The target is a pyridoxamine 5'-phosphate oxidase N-terminal domain-containing protein from Nitrososphaerota.

Target sequence: MSAGSTNLSEEELHHLFQFRNLVFLATLSKNGSPHVTPVWAEMVDDLILINTFESSAKNKHIINDKRIALSVVEQNNPYNMVSIKGRVIEQTTEGADEHLKRLAKRYLGLGKYYYRKPDHKRIILKIKPEKIMGLSIHPAFYFLAYSPWNK

Starting binder: SKYDFNSAEDRKRYAEDKYKTLSPAAQAILDGMMPLQAELTILSIYAPDALRLAGKEAKKNGTLDKFIDLFT

Predicted complex (target, then binder):
Amino acid sequence: MSAGSTNLSEEELHHLFQFRNLVFLATLSKNGSPHVTPVWAEMVDDLILINTFESSAKNKHIINDKRIALSVVEQNNPYNMVSIKGRVIEQTTEGADEHLKRLAKRYLGLGKYYYRKPDHKRIILKIKPEKIMGLSIHPAFYFLAYSPWNK
Amino acid sequence: SKYDFNSAEDRKRYAEDKYKTLSPAAQAILDGMMPLQAELTILSIYAPDALRLAGKEAKKNGTLDKFIDLFT
Repeated sequence: MSAGSTNLSEEELHHLFQFRNLVFLATLSKNGSPHVTPVWAEMVDDLILINTFESSAKNKHIINDKRIALSVVEQNNPYNMVSIKGRVIEQTTEGADEHLKRLAKRYLGLGKYYYRKPDHKRIILKIKPEKIMGLSIHPAFYFLAYSPWNK
Repeated sequence: SKYDFNSAEDRKRYAEDKYKTLSPAAQAILDGMMPLQAELTILSIYAPDALRLAGKEAKKNGTLDKFIDLFT
């Protein structure tokens, strides 16, 4: 069991992306200002896949600067989290509608869903992790997760 | 229970109640979002089954695409 390490196993990292965990993605605007938004994500092989649309702020930022940071915290287990610095290595429309359907099924339980905004062309952002820092549950820290400050 | 998550008003009330329990830093982050986005973010983290009910309602009401855009 590890706590705060760049040595998270691939299996441990995939675990955090197999559920309905919300991801907070940071991108950089042209002037270098950070922009943080909540997103859905999945992990496929060694890449993190985000679905967005062509005119979104995050997509426009990434056209200019490929660097990103993200964090994910497991539901009901705030001590099992990861923080990642990485880069978008590909932006593609190939398979993006199918990818969106997969995310909608995972996060919302929608079995058959058709996105109906044709002016919001879907894009997959493929992110390569470069630095990973994680915190996993240690039994001694379990009591701290129920702090009254954070009810 | 205290909330019926089939009710949009109760999902909103849950998110408002939960917001009040969060740190000032977490509140500041949520304050930077549109109100619906902040509500759905709280549901996604603390009541993900309620998020699913909100998504089902958005599909029924014809607003699902706008809902999905908030997380994509």

Every structure and effect described here is computed, not measured.

## Mutant 1

With S to Y at position 44, L to F at 51 and K to D at 66, the binder's predicted affinity goes down. Y44, in helix 3, hydrogen-bonds to the backbone of target R20 and L22, and D66 pairs with target K117. But F51 loses the leucine's contact with target L108, and binder I45 and P48 leave target F24 and Q75. The new polar bonds apparently cannot repay the lost packing.

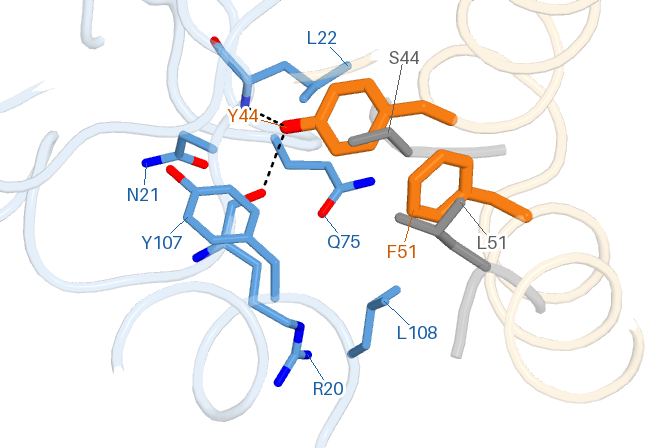
S44Y and L51F near target R20, L22, Q75 and L108, with old side chains gray, new ones orange and target residues blue. Each close-up shows one of several predicted models, with close polar atoms joined by dashes; the text follows the consensus of the predictions, so the two can differ.

## Mutant 2

The form with T to S at position 41 and L to F at 51 is predicted to grip the target more tightly. The smaller S41 eases off target L22 and F24, while binder M33 gains F24. This time F51, in helix 4, keeps target L108 and reaches W40, so its fit seems to depend on the accompanying edits. This mutant becomes the baseline.

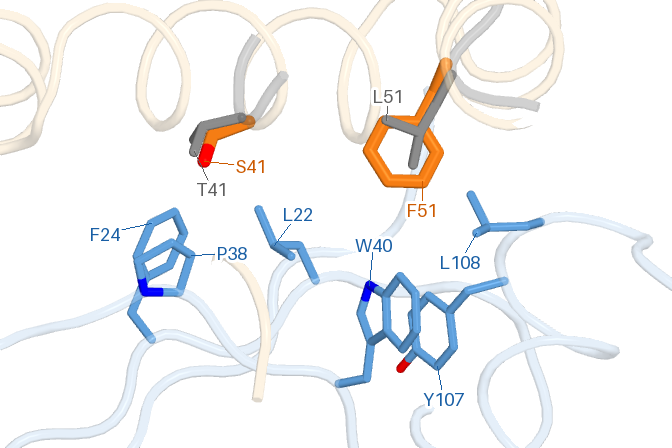
L51F and T41S with target L22, F24, W40 and L108.

## Mutant 3

Combining Q to F at position 37, P to D at 48 and F to A at 67 is predicted to fall far short of the baseline. No reliable pose emerges. The original residues rest on target P38, Q75/N76 and L108, respectively. Removing the F67 ring plausibly leaves a hydrophobic gap, but any of these edits could be responsible.

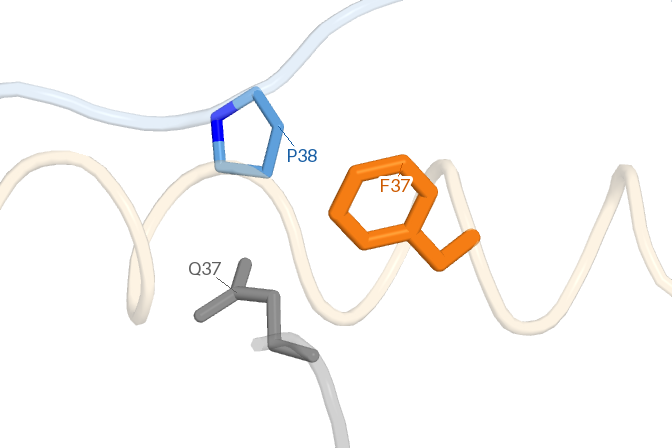
Q37F beside target P38, with the mutant laid onto the baseline's pose.

## Mutant 4

Under R to Q at position 52, G to A at 55 and T to K at 63, computed affinity goes up. In helix 4, R52 sat close to the similarly charged target R20. Neutral Q52 presumably relieves that repulsion, and it hydrogen-bonds to the backbone of target Y107. A55 adds a helix-friendly methyl against target L108, which glycine only grazed. Position 63 makes no lasting contact either way. All three edits carry forward into the new baseline.

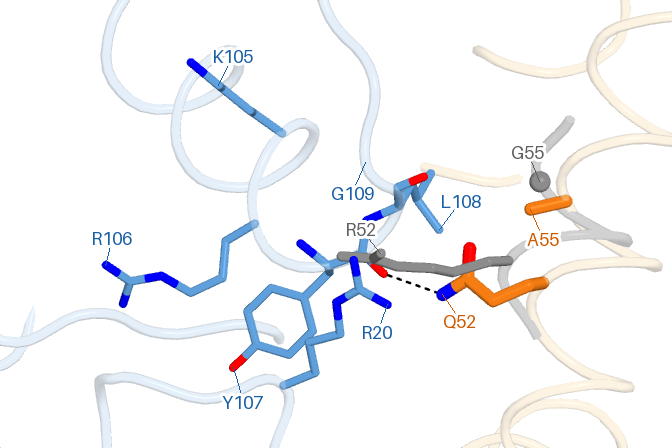
R52Q and G55A with target R20, Y107 and L108.

## Mutant 5

A binder with S to A at position 44, F to I at 51 and D to E at 69 is expected to hold the target less tightly. A44 loses the backbone hydrogen bond with target Q75, and I51 scarcely reaches target L108. In helix 5, E69 keeps a hydrogen bond to target H120 but gives up Y115 and the salt bridges to K117 and R122. Although the charge is unchanged, the extra methylene seems to misplace it.

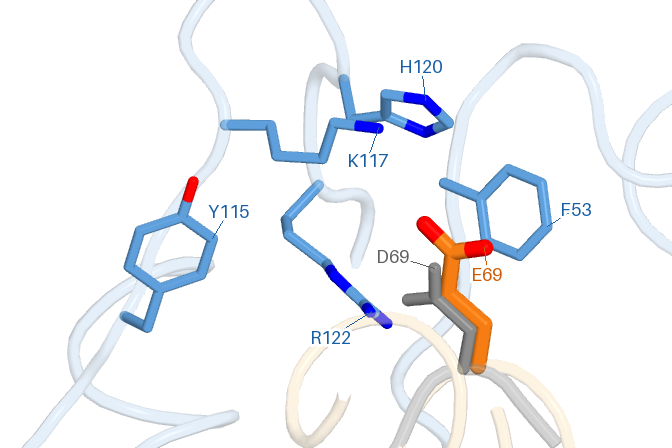
D69E among target F53, Y115, K117, H120 and R122.

## Mutant 6

Y to Q at position 46 with L to V at 70 is predicted to underperform the baseline by a wide margin. The Y46 ring lay against target P78, a favorable aromatic–proline pairing that glutamine does not replace. Position 70 only brushes target P38 before and after. The pose shifts and binder L64 leaves target L110. The lost ring is the likelier cause, though it is not tested alone.

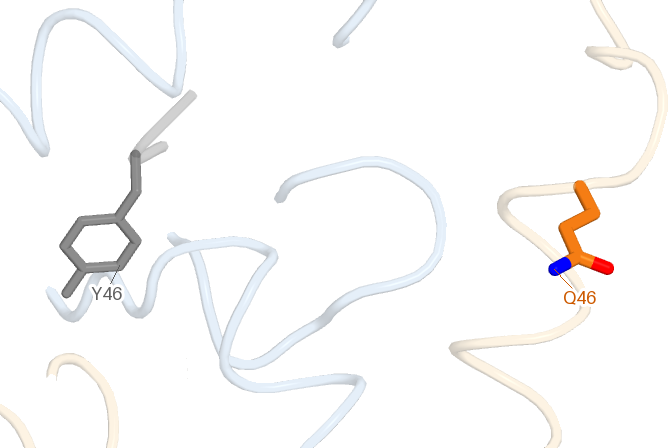
Y46Q, with the baseline binder laid onto the new pose and no target residue near enough to draw.

## Mutant 7

With S to A at positions 41 and 44 and L to I at 64, predicted affinity holds roughly steady. A41 meets target F24 as serine did, so the hydroxyl looks dispensable. A44 again loses the bond with target Q75, and I64 loosens from target L110 and Y113. New contacts, including binder I29 with target V36 and binder D65 with target Y114, may compensate. The baseline stays.

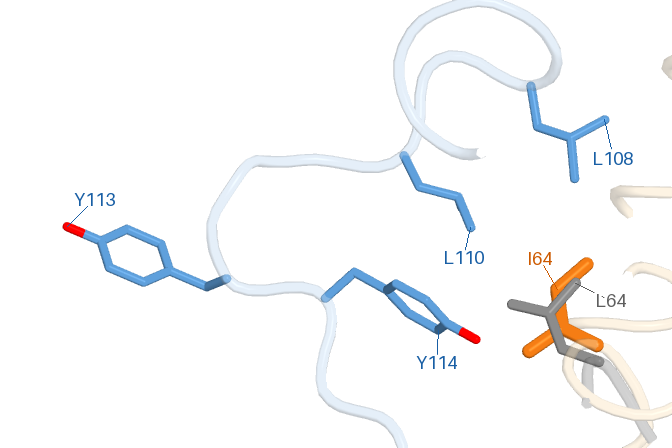
L64I near target L108, L110, Y113 and Y114.

## Mutant 8

The form carrying I to E at position 68 and T to F at 72 is modelled as gripping far less tightly. I68, in helix 5, nestled among target W40, L108 and Y113. E68 instead engages target H120 and R122, while the terminal F72 takes up W40 and Y113. The pose shifts, and binder S44 and I45 lose their bonds with target Q75 and N76. A charge is probably ill suited to the hydrophobic site I68 filled.

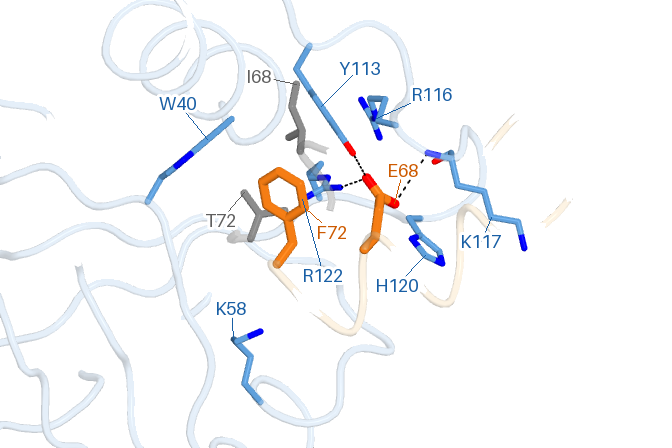
T72F and I68E with target W40, Y113, H120 and R122.

## Mutant 9

Against the baseline, I to Y at position 29 with A to L at 55 is predicted to do much worse, and the model cannot place the binder reliably. I29, in helix 2, only skimmed target V36. A55 already touched target L108, so leucine may be too large there, although the tyrosine could also be at fault.

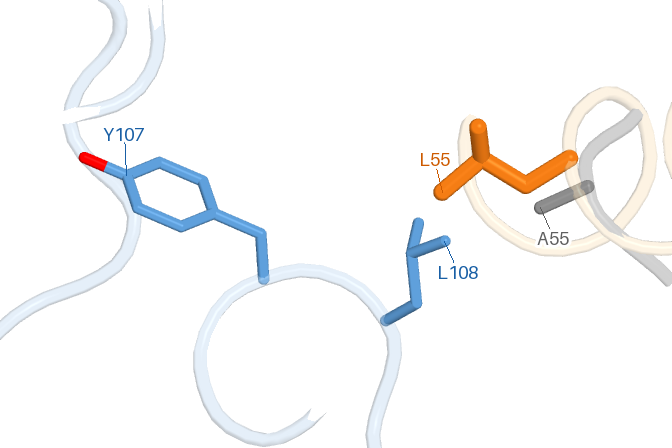
A55L beside target Y107 and L108, with the mutant laid onto the baseline's pose.

## Mutant 10

Under I to L at position 29, D to S at 65 and D to E at 69, expected affinity is about unchanged. S65 drops the aspartate's hydrogen bond to target Y113. E69 again forfeits the salt bridges and now sits near the negative target D119. Meanwhile L29 settles onto target F24 and V36, which may offset those losses. None of these edits is kept.

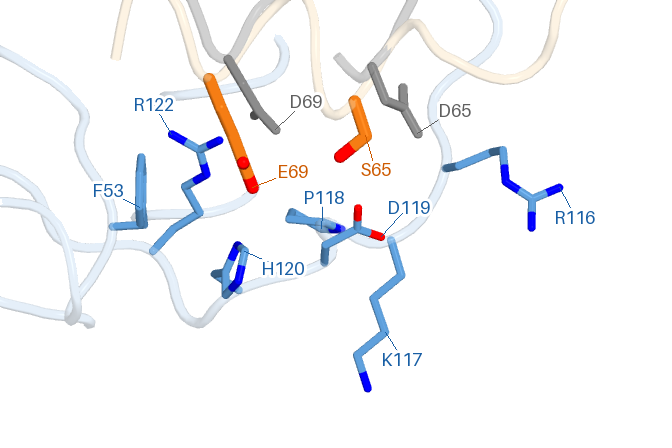
D69E and D65S near target F53, K117, D119, H120 and R122.

## Mutant 11

With S to T at position 41, A to G at 55 and D to E at 69, the binder is predicted to grip less tightly. The first two edits restore starting residues: T41 regains target L22 as binder I45 loses it, and G55 largely lets go of target L108. E69 once more trades the salt bridges for contact with target F53. The edits cannot be separated, but the result fits a preference for A55 and D69.

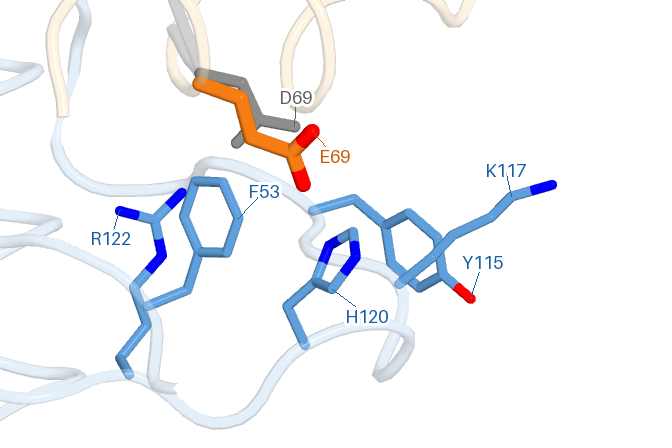
D69E with target F53, Y115, K117, H120 and R122.

## Mutant 12

The set of P to H at position 48, I to W at 68 and F to V at 71 is computed to trail the baseline badly, with no dependable pose. P48 lay against target Q75 and N76, while I68 and F71 shared target W40. Tryptophan may crowd that site, and valine probably cannot span target L22, P38 and W40 as the phenyl ring did.

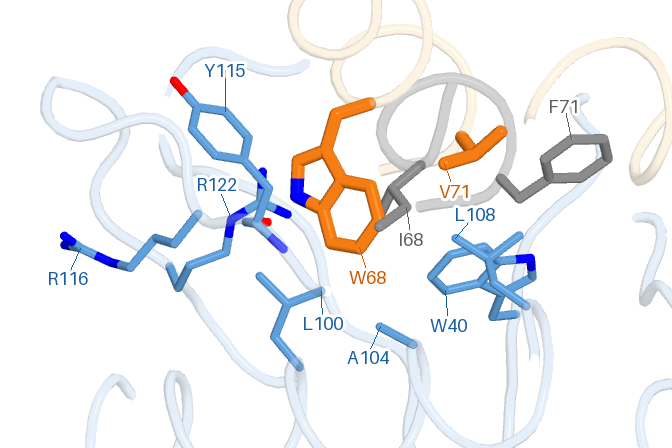
I68W and F71V near target W40, L100, A104 and L108.

## Mutant 13

Under D to P at position 65 and F to E at 71, predicted affinity drops sharply and no convincing pose remains. Proline cannot make D65's hydrogen bond to target Y113, but serine lost that bond in mutant 10 without a net penalty. Likelier explanations are proline distorting helix 5, or glutamate bringing charge to the hydrophobic surface F71 covered.

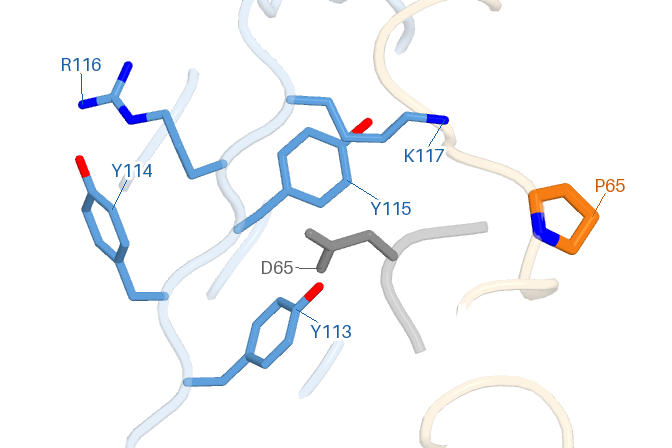
D65P beside target Y113 through K117, with the mutant laid onto the baseline's pose.

## Mutant 14

The form with Q to K at position 37, S to N at 41 and L to H at 64 is expected to bind far more weakly. Its pose is uncertain. The original residues touch target P38, F24 and L110/Y113, respectively. Each replacement brings charge or polar bulk to a largely nonpolar surface, which may explain the loss.

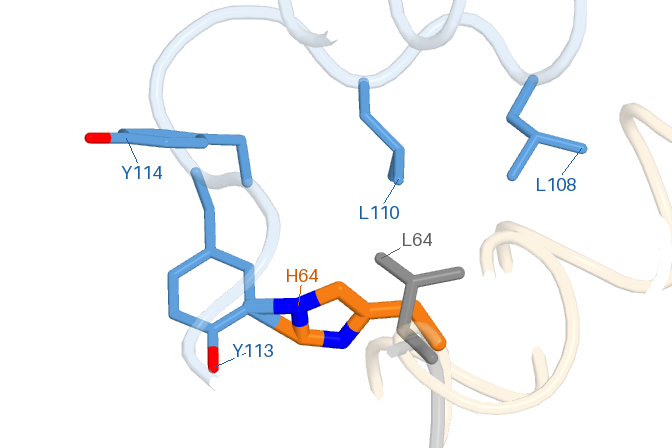
L64H near target L108, L110, Y113 and Y114.

## Mutant 15

I to F at position 45 with K to F at 59 is predicted to rank well below the baseline. I45, in helix 3, fitted among target L22, F24, V73 and P78, and its backbone bonded to N76. F45 touches only V73 and Q75, suggesting that the ring does not fit this hollow. F59 finds no stable partner where lysine grazed target L110.

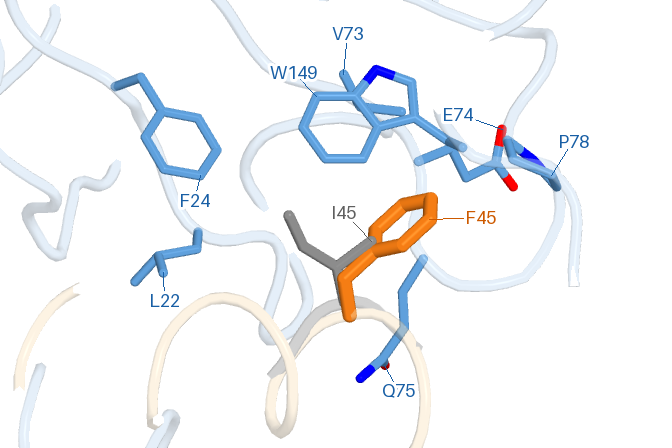
I45F with target L22, F24, V73, Q75 and P78.

## Mutant 16

With K to W at position 59 and I to Y at 68, modelled affinity goes down. W59, in helix 4, covers target L110 and Y113, but binder L64 and D65 both lose Y113. Y68 keeps target W40 and reaches A104, Y114 and R116 while leaving L108 and Y113. The larger rings seem to displace existing contacts as much as add new ones.

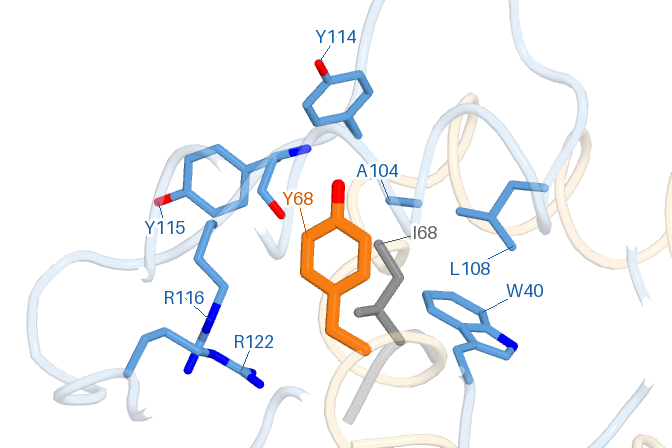
I68Y with target W40, A104, L108, Y114 and R116.

## What the predictions favor

The best design is mutant 4, which carries S41, F51, Q52, A55 and K63. It has a confidently modelled interface and is predicted to bind far better than the start.

Final binder: SKYDFNSAEDRKRYAEDKYKTLSPAAQAILDGMMPLQAELSILSIYAPDAFQLAAKEAKKNGKLDKFIDLFT

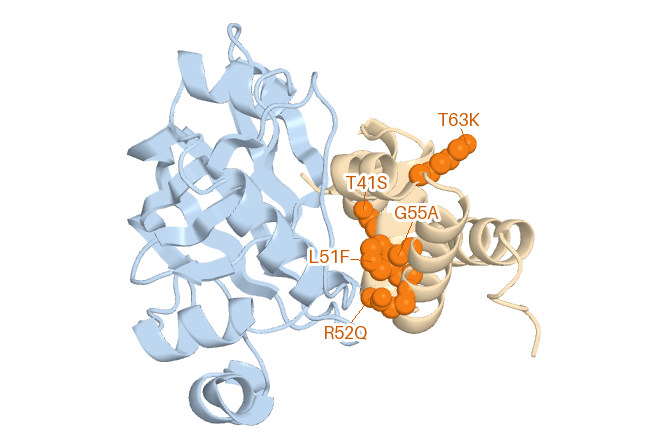
The final complex, with the target pale blue, the binder pale orange and side chains that differ from the start as orange spheres.

Because every mutant combines edits, these preferences are inferences. The predictions favor closely fitted hydrophobic side chains: binder I45 against target L22 and F24, Y46 on target P78, and I68 and F71 around target W40. Binder F51, A55 and F67 cover target L108, with L64 on neighboring L110. Position 41 does best small, as serine or alanine.

Among polar residues, they favor neutral glutamine at binder position 52, given the nearby target R20, and aspartate at 69 to pair with target K117 and R122. Binder position 65 appears more forgiving, since serine can be accommodated.

They argue against extra bulk at binder positions 45, 55 and 68, charge at 68 or 71, proline at 65, and removing the rings at 46, 67 or 71. New salt bridges or hydrogen bonds appear to be a poor exchange for established hydrophobic packing on this target.